# Editing a minibinder against an MPT63 family protein

Target, an MPT63 family protein from an unclassified Mycobacterium: MTFTTTTVQAALSATGIAGASIFMAATAAANVQGFGATEQAIDGPLITDYTVSNLRPSDATIPGFQPAGQLYQADVTAKSDAGSIQPQISRFMARAFNGTVYQVVNSGPVPNGLDPSPIDQGQQTSGELYFDVTGQRPVGVVYTDGADDFLVWTRHV

Starting binder: SPIVDWLIAFSFAHGLSLPSDDAEDVLSGDIPESLRLFRKNARRARRRGDHRTARLFREMYRRARAYYRELRRRGLA

Computed backbone of the complex, before any changes:
Amino acid sequence: MTFTTTTVQAALSATGIAGASIFMAATAAANVQGFGATEQAIDGPLITDYTVSNLRPSDATIPGFQPAGQLYQADVTAKSDAGSIQPQISRFMARAFNGTVYQVVNSGPVPNGLDPSPIDQGQQTSGELYFDVTGQRPVGVVYTDGADDFLVWTRHV
Amino acid sequence: SPIVDWLIAFSFAHGLSLPSDDAEDVLSGDIPESLRLFRKNARRARRRGDHRTARLFREMYRRARAYYRELRRRGLA
């Protein structure tokens, strides 16, 4: 059994918050997982597994793009679980605790960027996402098409 | 901090937001200040008729308070 939200629950339980930690983590973990977890985006018969991790400040230089704030980056792996899929880079954003969102930098090629070319079932590709953070530091990454898919990766132990 | 990580996940799961200064104080791990801020934001939500948001901030208050009381019991806070 996978216990990605259990890591948060176990930390709270270890601190002595009696009786609530499993329930609270389960509630918080609806479409919200910790960095490093795999979440599925479903688009009809197409299923893509995304794993997002390592959200951090970046010192990278993006040709043709001058950040207005502090650049952040995150690691992403996209794997086709069903069908020939295209990694949906433009659907990613970073989110701060105060609710501010930062769209992924998608104005052109980025260093070691996730390849948007189609991949066949069973194949995967990995790369970086970048975010221009002009406000409060982000603590999570969100994937959404504004409709069916809403996936979140956050900090947790 | 396990409690801060839980609070982040909880806020994301429920679509909660905070004023930027309040959010920074919570992220800093200052639990006494966070408790004050959760009560403030719960009252603010209640006054505007947003009872769902008020209940969610009261839940954040209860969890953070329970965590803090346990830290104090163990001599860690």

All structures were computed, and every statement about binding is a prediction from a modelled interface, not a measurement.

## Helix 1 and the helix 2 salt bridge

The first mutant paired binder edits Ala9Leu and Glu24Asp, and predicted binding was reduced. In helix 1, leucine packed against target Ala28 and Val32, which alanine had only grazed. In helix 2, the shorter aspartate kept a hydrogen bond to target Gln136 but lost the salt bridge to Arg137. The pose also shifted, and neither edit's share could be separated.

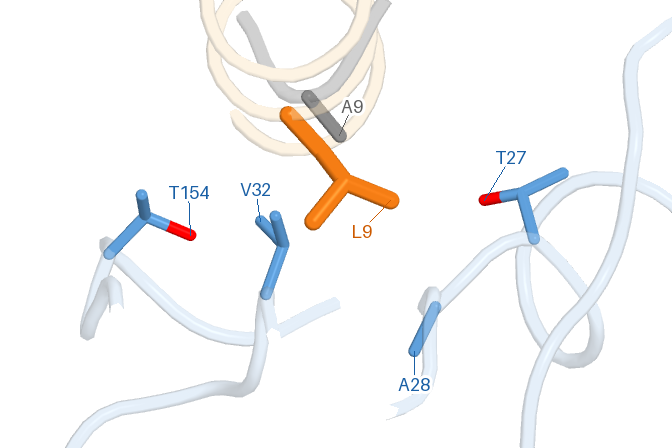
Ala9Leu near target Ala28 and Val32, with the old side chain gray, the new one orange and target residues blue. Here and below, any dashes link polar atoms that lie close in one sampled model; only those that persist from model to model count as bonds in the text.

With Phe12Glu, the modelled interaction got much weaker, and no reliable pose emerged. This helix 1 phenylalanine had rested on target Arg95, Val139, Gly140, Val152 and Thr154. Burying a carboxylate on that largely nonpolar patch was probably costly, even beside an arginine.

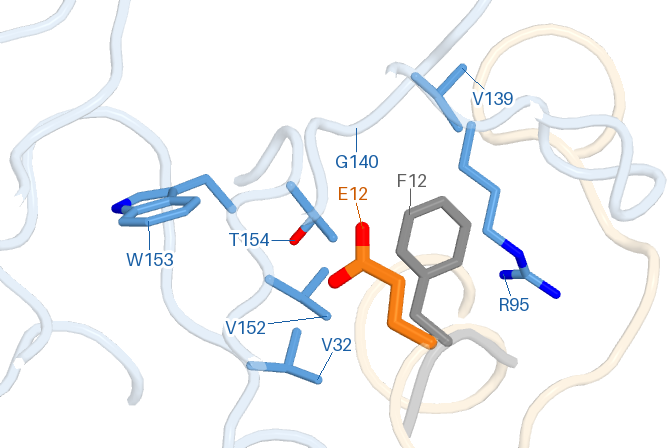
Phe12Glu laid onto the earlier pose, by target Arg95, Val139 and Val152.

His14Asn left predicted binding essentially unchanged. The pose moved, but neither side chain at this helix 1 position held a lasting target contact. The starting design remained the running best.

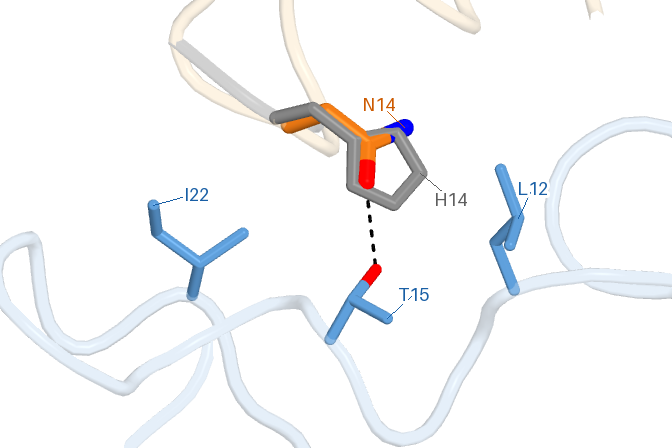
His14Asn near target Leu12, Thr15 and Ile22, with the old binder laid onto the new pose.

Ala13Val with Glu59Gln came out ahead in the prediction and became the running best. In helix 1, alanine had brushed target Val32, whereas valine packed on target Phe3 in a shifted pose. Binder Phe12 also gained target Val142. Position 59, in helix 4, had no steady contact either way. Added nonpolar packing may have helped, but neither edit was tested alone.

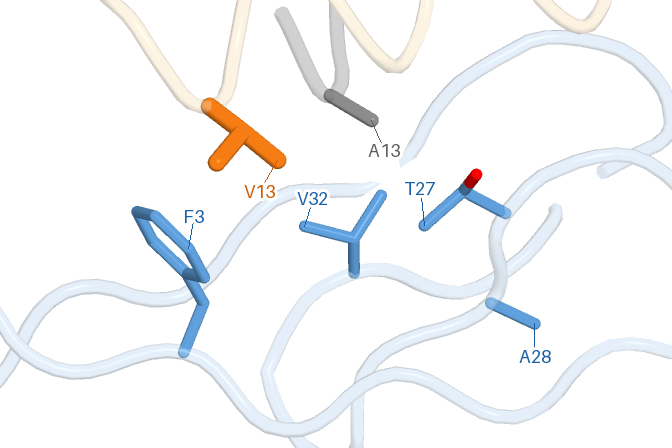
Ala13Val with target Phe3, Thr27, Ala28 and Val32.

## The loop, helix 2 and helix 4

Ser17Ala together with Tyr67Trp weakened the modelled interaction. In the loop after helix 1, both serine and alanine only skimmed target Asn98 and Gly99, with alanine also grazing Phe97. Neither aromatic at helix 4 position 67 held on to the target. The pose shifted, but these contacts did not explain the loss.

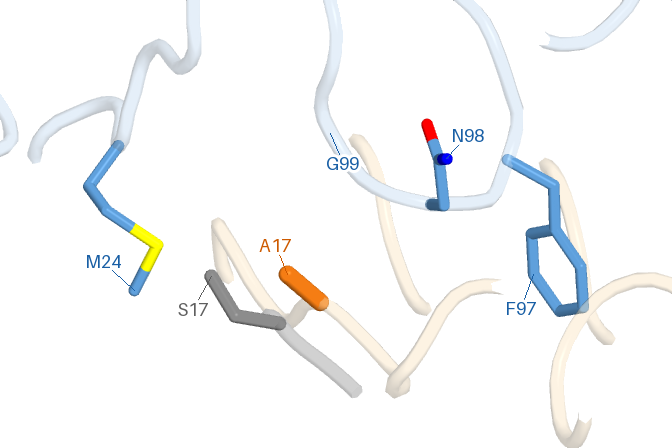
Ser17Ala near target Phe97, Asn98 and Gly99, with the old binder laid onto the new pose.

Glu24Gln sharply reduced predicted binding and left no trustworthy pose. Glutamate had hydrogen-bonded to target Gln136 and paired with Arg137. Glutamine has similar reach but is neutral, which suggested that the charge mattered.

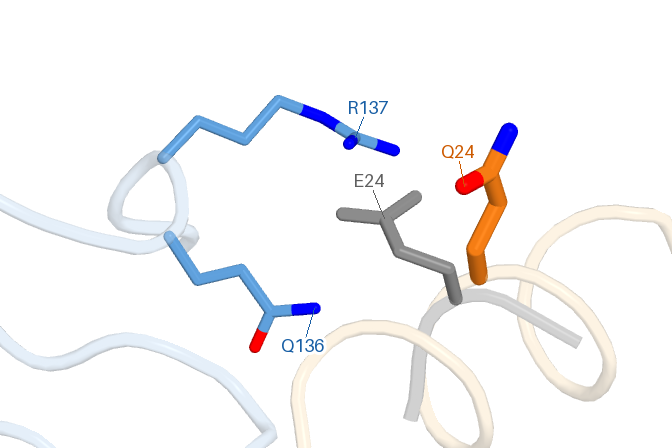
Glu24Gln laid onto the earlier pose, beside target Gln136 and Arg137.

Predicted binding improved with Arg63Ile, which joined the running best. The helix 4 arginine had lain against target Met24 and hydrogen-bonded to the backbone of Ala25. Isoleucine instead packed on target Thr7 and Val8, while binder Phe12 traded target Val142 for Ala96. A compact hydrophobic side chain plausibly suited this greasy region better than a long, charged one.

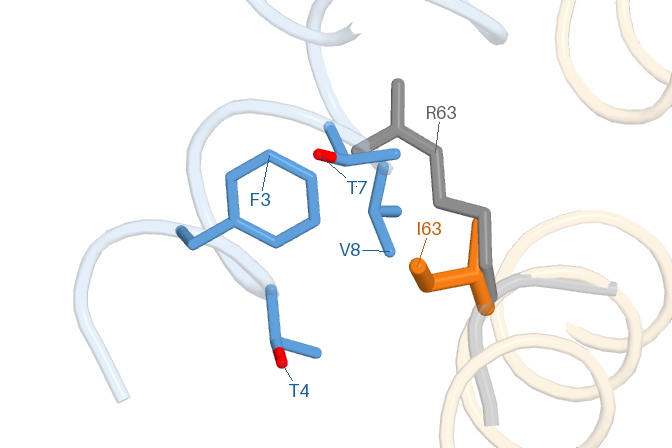
Arg63Ile near target Thr7 and Val8, with the old binder laid onto the new pose.

## Contacts around target Phe97 and Arg137

The Ser11Ala mutant fell far behind in the prediction. Both side chains packed from helix 1 against target Phe97, but binder Pro2 lost target Thr15 and binder Phe12 lost Ala96. The hydroxyl may have helped seat the helix, though the local contacts did not show how.

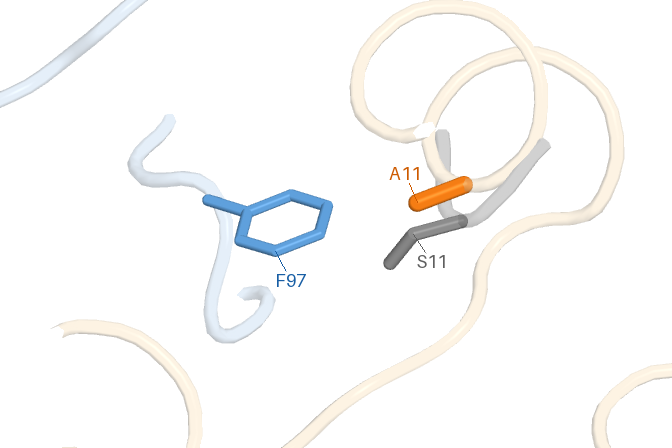
Ser11Ala against target Phe97.

Glu24Asp, this time alone, made the modelled interaction much weaker. The hydrogen bond to target Gln136 again survived while the Arg137 salt bridge broke. Binder Asp5, Phe12 and Leu18 also lost packing. Taken with the glutamine mutant, this implied that the position needed both charge and length.

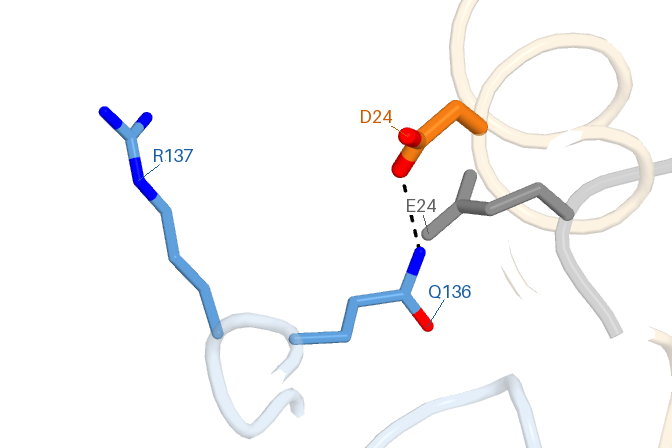
Glu24Asp beside target Gln136 and Arg137.

## Helix 4 and its partners in helices 1 and 2

Glu70Asp greatly reduced predicted binding. The helix 4 glutamate had packed on target Leu12 and Ile17, presumably through its methylene groups, and the shorter aspartate held neither. The pose shifted, and binder Leu18 lost its packing and backbone hydrogen bond with target Asn98.

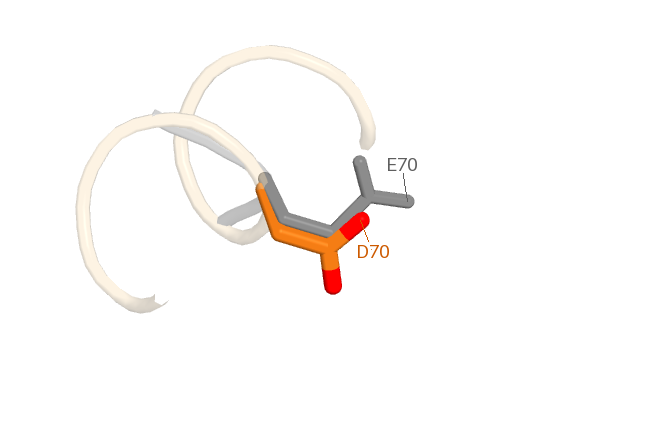
Glu70Asp with the old binder laid onto the new pose and no target residue close enough to draw.

Combining Val26Met and Glu70Ala put the design far behind in the prediction, without a dependable pose. The helix 2 valine had packed on target Phe97, where the longer methionine may have fitted poorly. Alanine removed most of the side chain that had met target Leu12 and Ile17. Either edit could have been responsible.

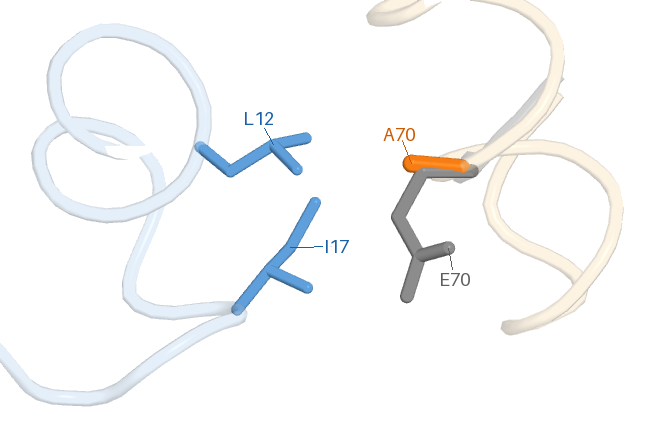
Glu70Ala laid onto the earlier pose, near target Leu12 and Ile17.

The modelled interaction got weaker with Phe12Met. Methionine kept target Arg95, Gly140 and Val152 but gave up Ala96 and Val139. Binder Leu7 gained target Phe97, while binder Pro2 and Tyr67 lost target Thr15 and Leu12, respectively. Nonpolar character alone seemed insufficient, perhaps because methionine is so flexible.

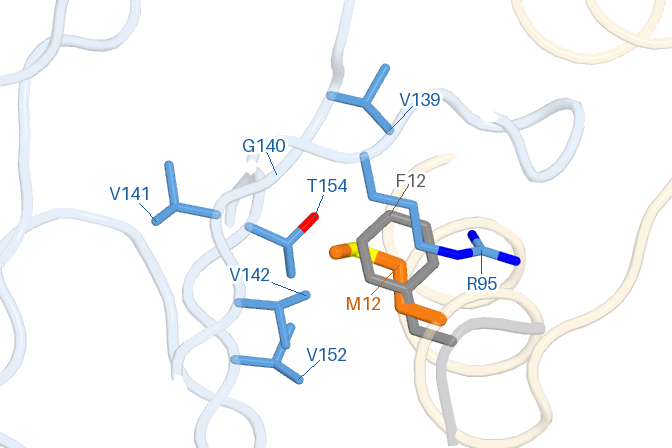
Phe12Met among target Arg95, Gly140 and Val152.

Ala66Gly reduced predicted binding. The helix 4 alanine had only brushed target Val8, and glycine made no steady contact. Binder Phe12 gained target Val142, but binder Asp5 and Ile8 let go of target Arg155, breaking a salt bridge. Glycine may have loosened the helix and disturbed the fit elsewhere.

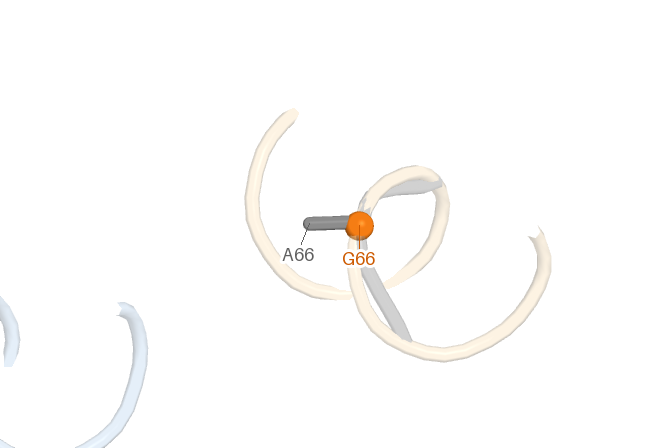
Ala66Gly with the old binder laid onto the new pose and no target residue near enough to show.

For Ala9Lys with Glu70Ile, predicted binding dropped steeply and no convincing pose was found. Lysine put a charge where alanine had lightly touched the nonpolar target Val32 and Val157. Isoleucine replaced the glutamate that had lain on target Leu12 and Ile17. The two effects could not be told apart.

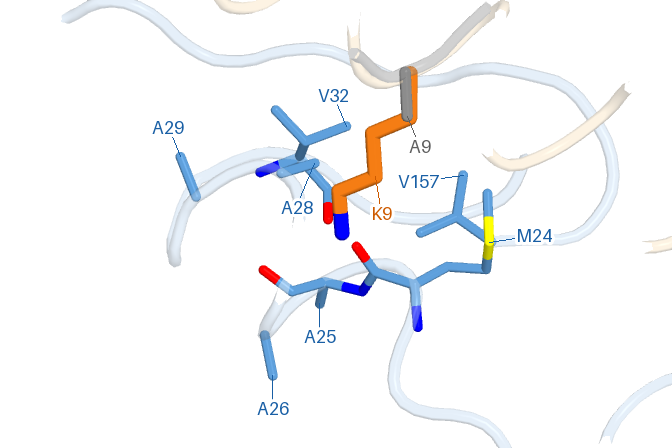
Ala9Lys laid onto the earlier pose, near target Val32 and Val157.

## The target's Phe97 loop and neighbouring strands

Leu18Glu came out far behind in the prediction, with its placement unresolved. This loop leucine had packed on target Phe97 and Asn98 and shared a backbone hydrogen bond with Asn98. A carboxylate was probably a poor partner for the aromatic ring.

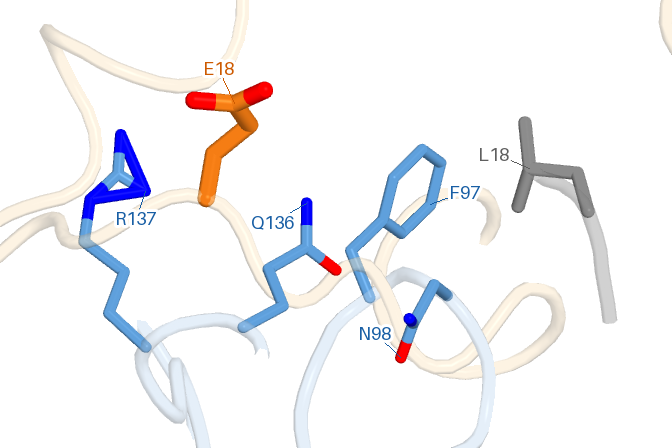
Leu18Glu laid onto the earlier pose, by target Phe97 and Asn98.

Phe12Ile strengthened the modelled interaction and was kept. Isoleucine retained target Arg95 and Val152 while releasing Ala96, Val139 and Gly140. Meanwhile, binder Leu7 gained target Phe97, and binder Ser11 formed hydrogen bonds to target Arg95, including one involving backbone. The compact, branched side chain may have let helix 1 settle more favorably, whereas methionine had not produced those bonds.

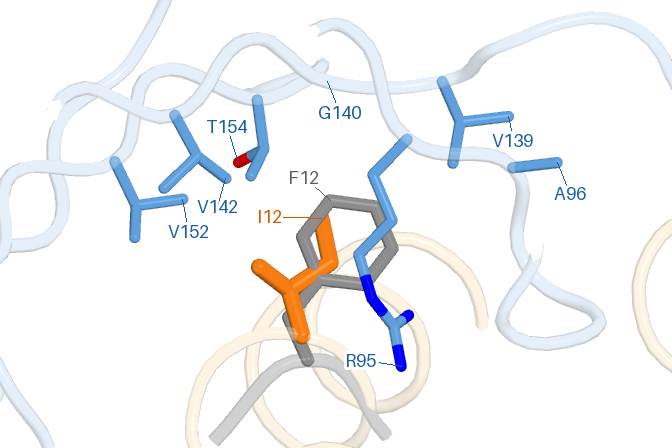
Phe12Ile with target Arg95, Val139 and Val152.

## What the predictions favor

The best design overall carried Phe12Ile, Ala13Val, Glu59Gln and Arg63Ile. Its interface was modelled with confidence, and its predicted binding was far better than that of the start.

Final binder: SPIVDWLIAFSIVHGLSLPSDDAEDVLSGDIPESLRLFRKNARRARRRGDHRTARLFRQMYRIARAYYRELRRRGLA

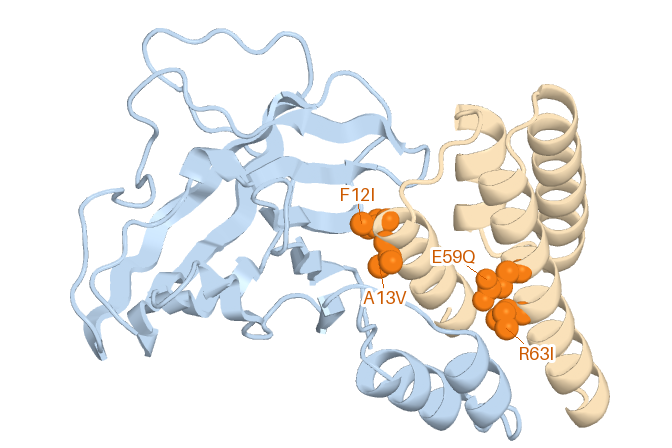
The final complex, with the target pale blue, the binder pale orange and the changed side chains as orange spheres.

The predictions favor nonpolar cover around target Phe97, supplied by binder Leu7, Ile8, Leu18, Ala23, Val26 and Leu27. Against target Arg95 and Val152, they prefer a compact, branched hydrophobe at binder position 12, with serine's hydroxyl beside it at 11. They also favor isoleucine at 63, although its partners varied between models and ended as target Phe23 and Ala26. Binder Val13, finally on target Ala29, was supported only together with Gln59.

Among the polar positions, the predictions favor a full-length acid at binder position 24 for target Gln136 and Arg137. The final model also retained the salt bridge from binder Asp5 to target Arg155, and hydrogen bonds from the binder's Leu18 backbone and Ser20 to target Asn98. Glutamate remained preferred at 70, against target Ile17, though only its change to aspartate was tested alone.

The predictions argue against an acid at binder positions 12 or 18, methionine at 12, alanine at 11, glycine at 66, neutralizing Glu24, and shortening either Glu24 or Glu70.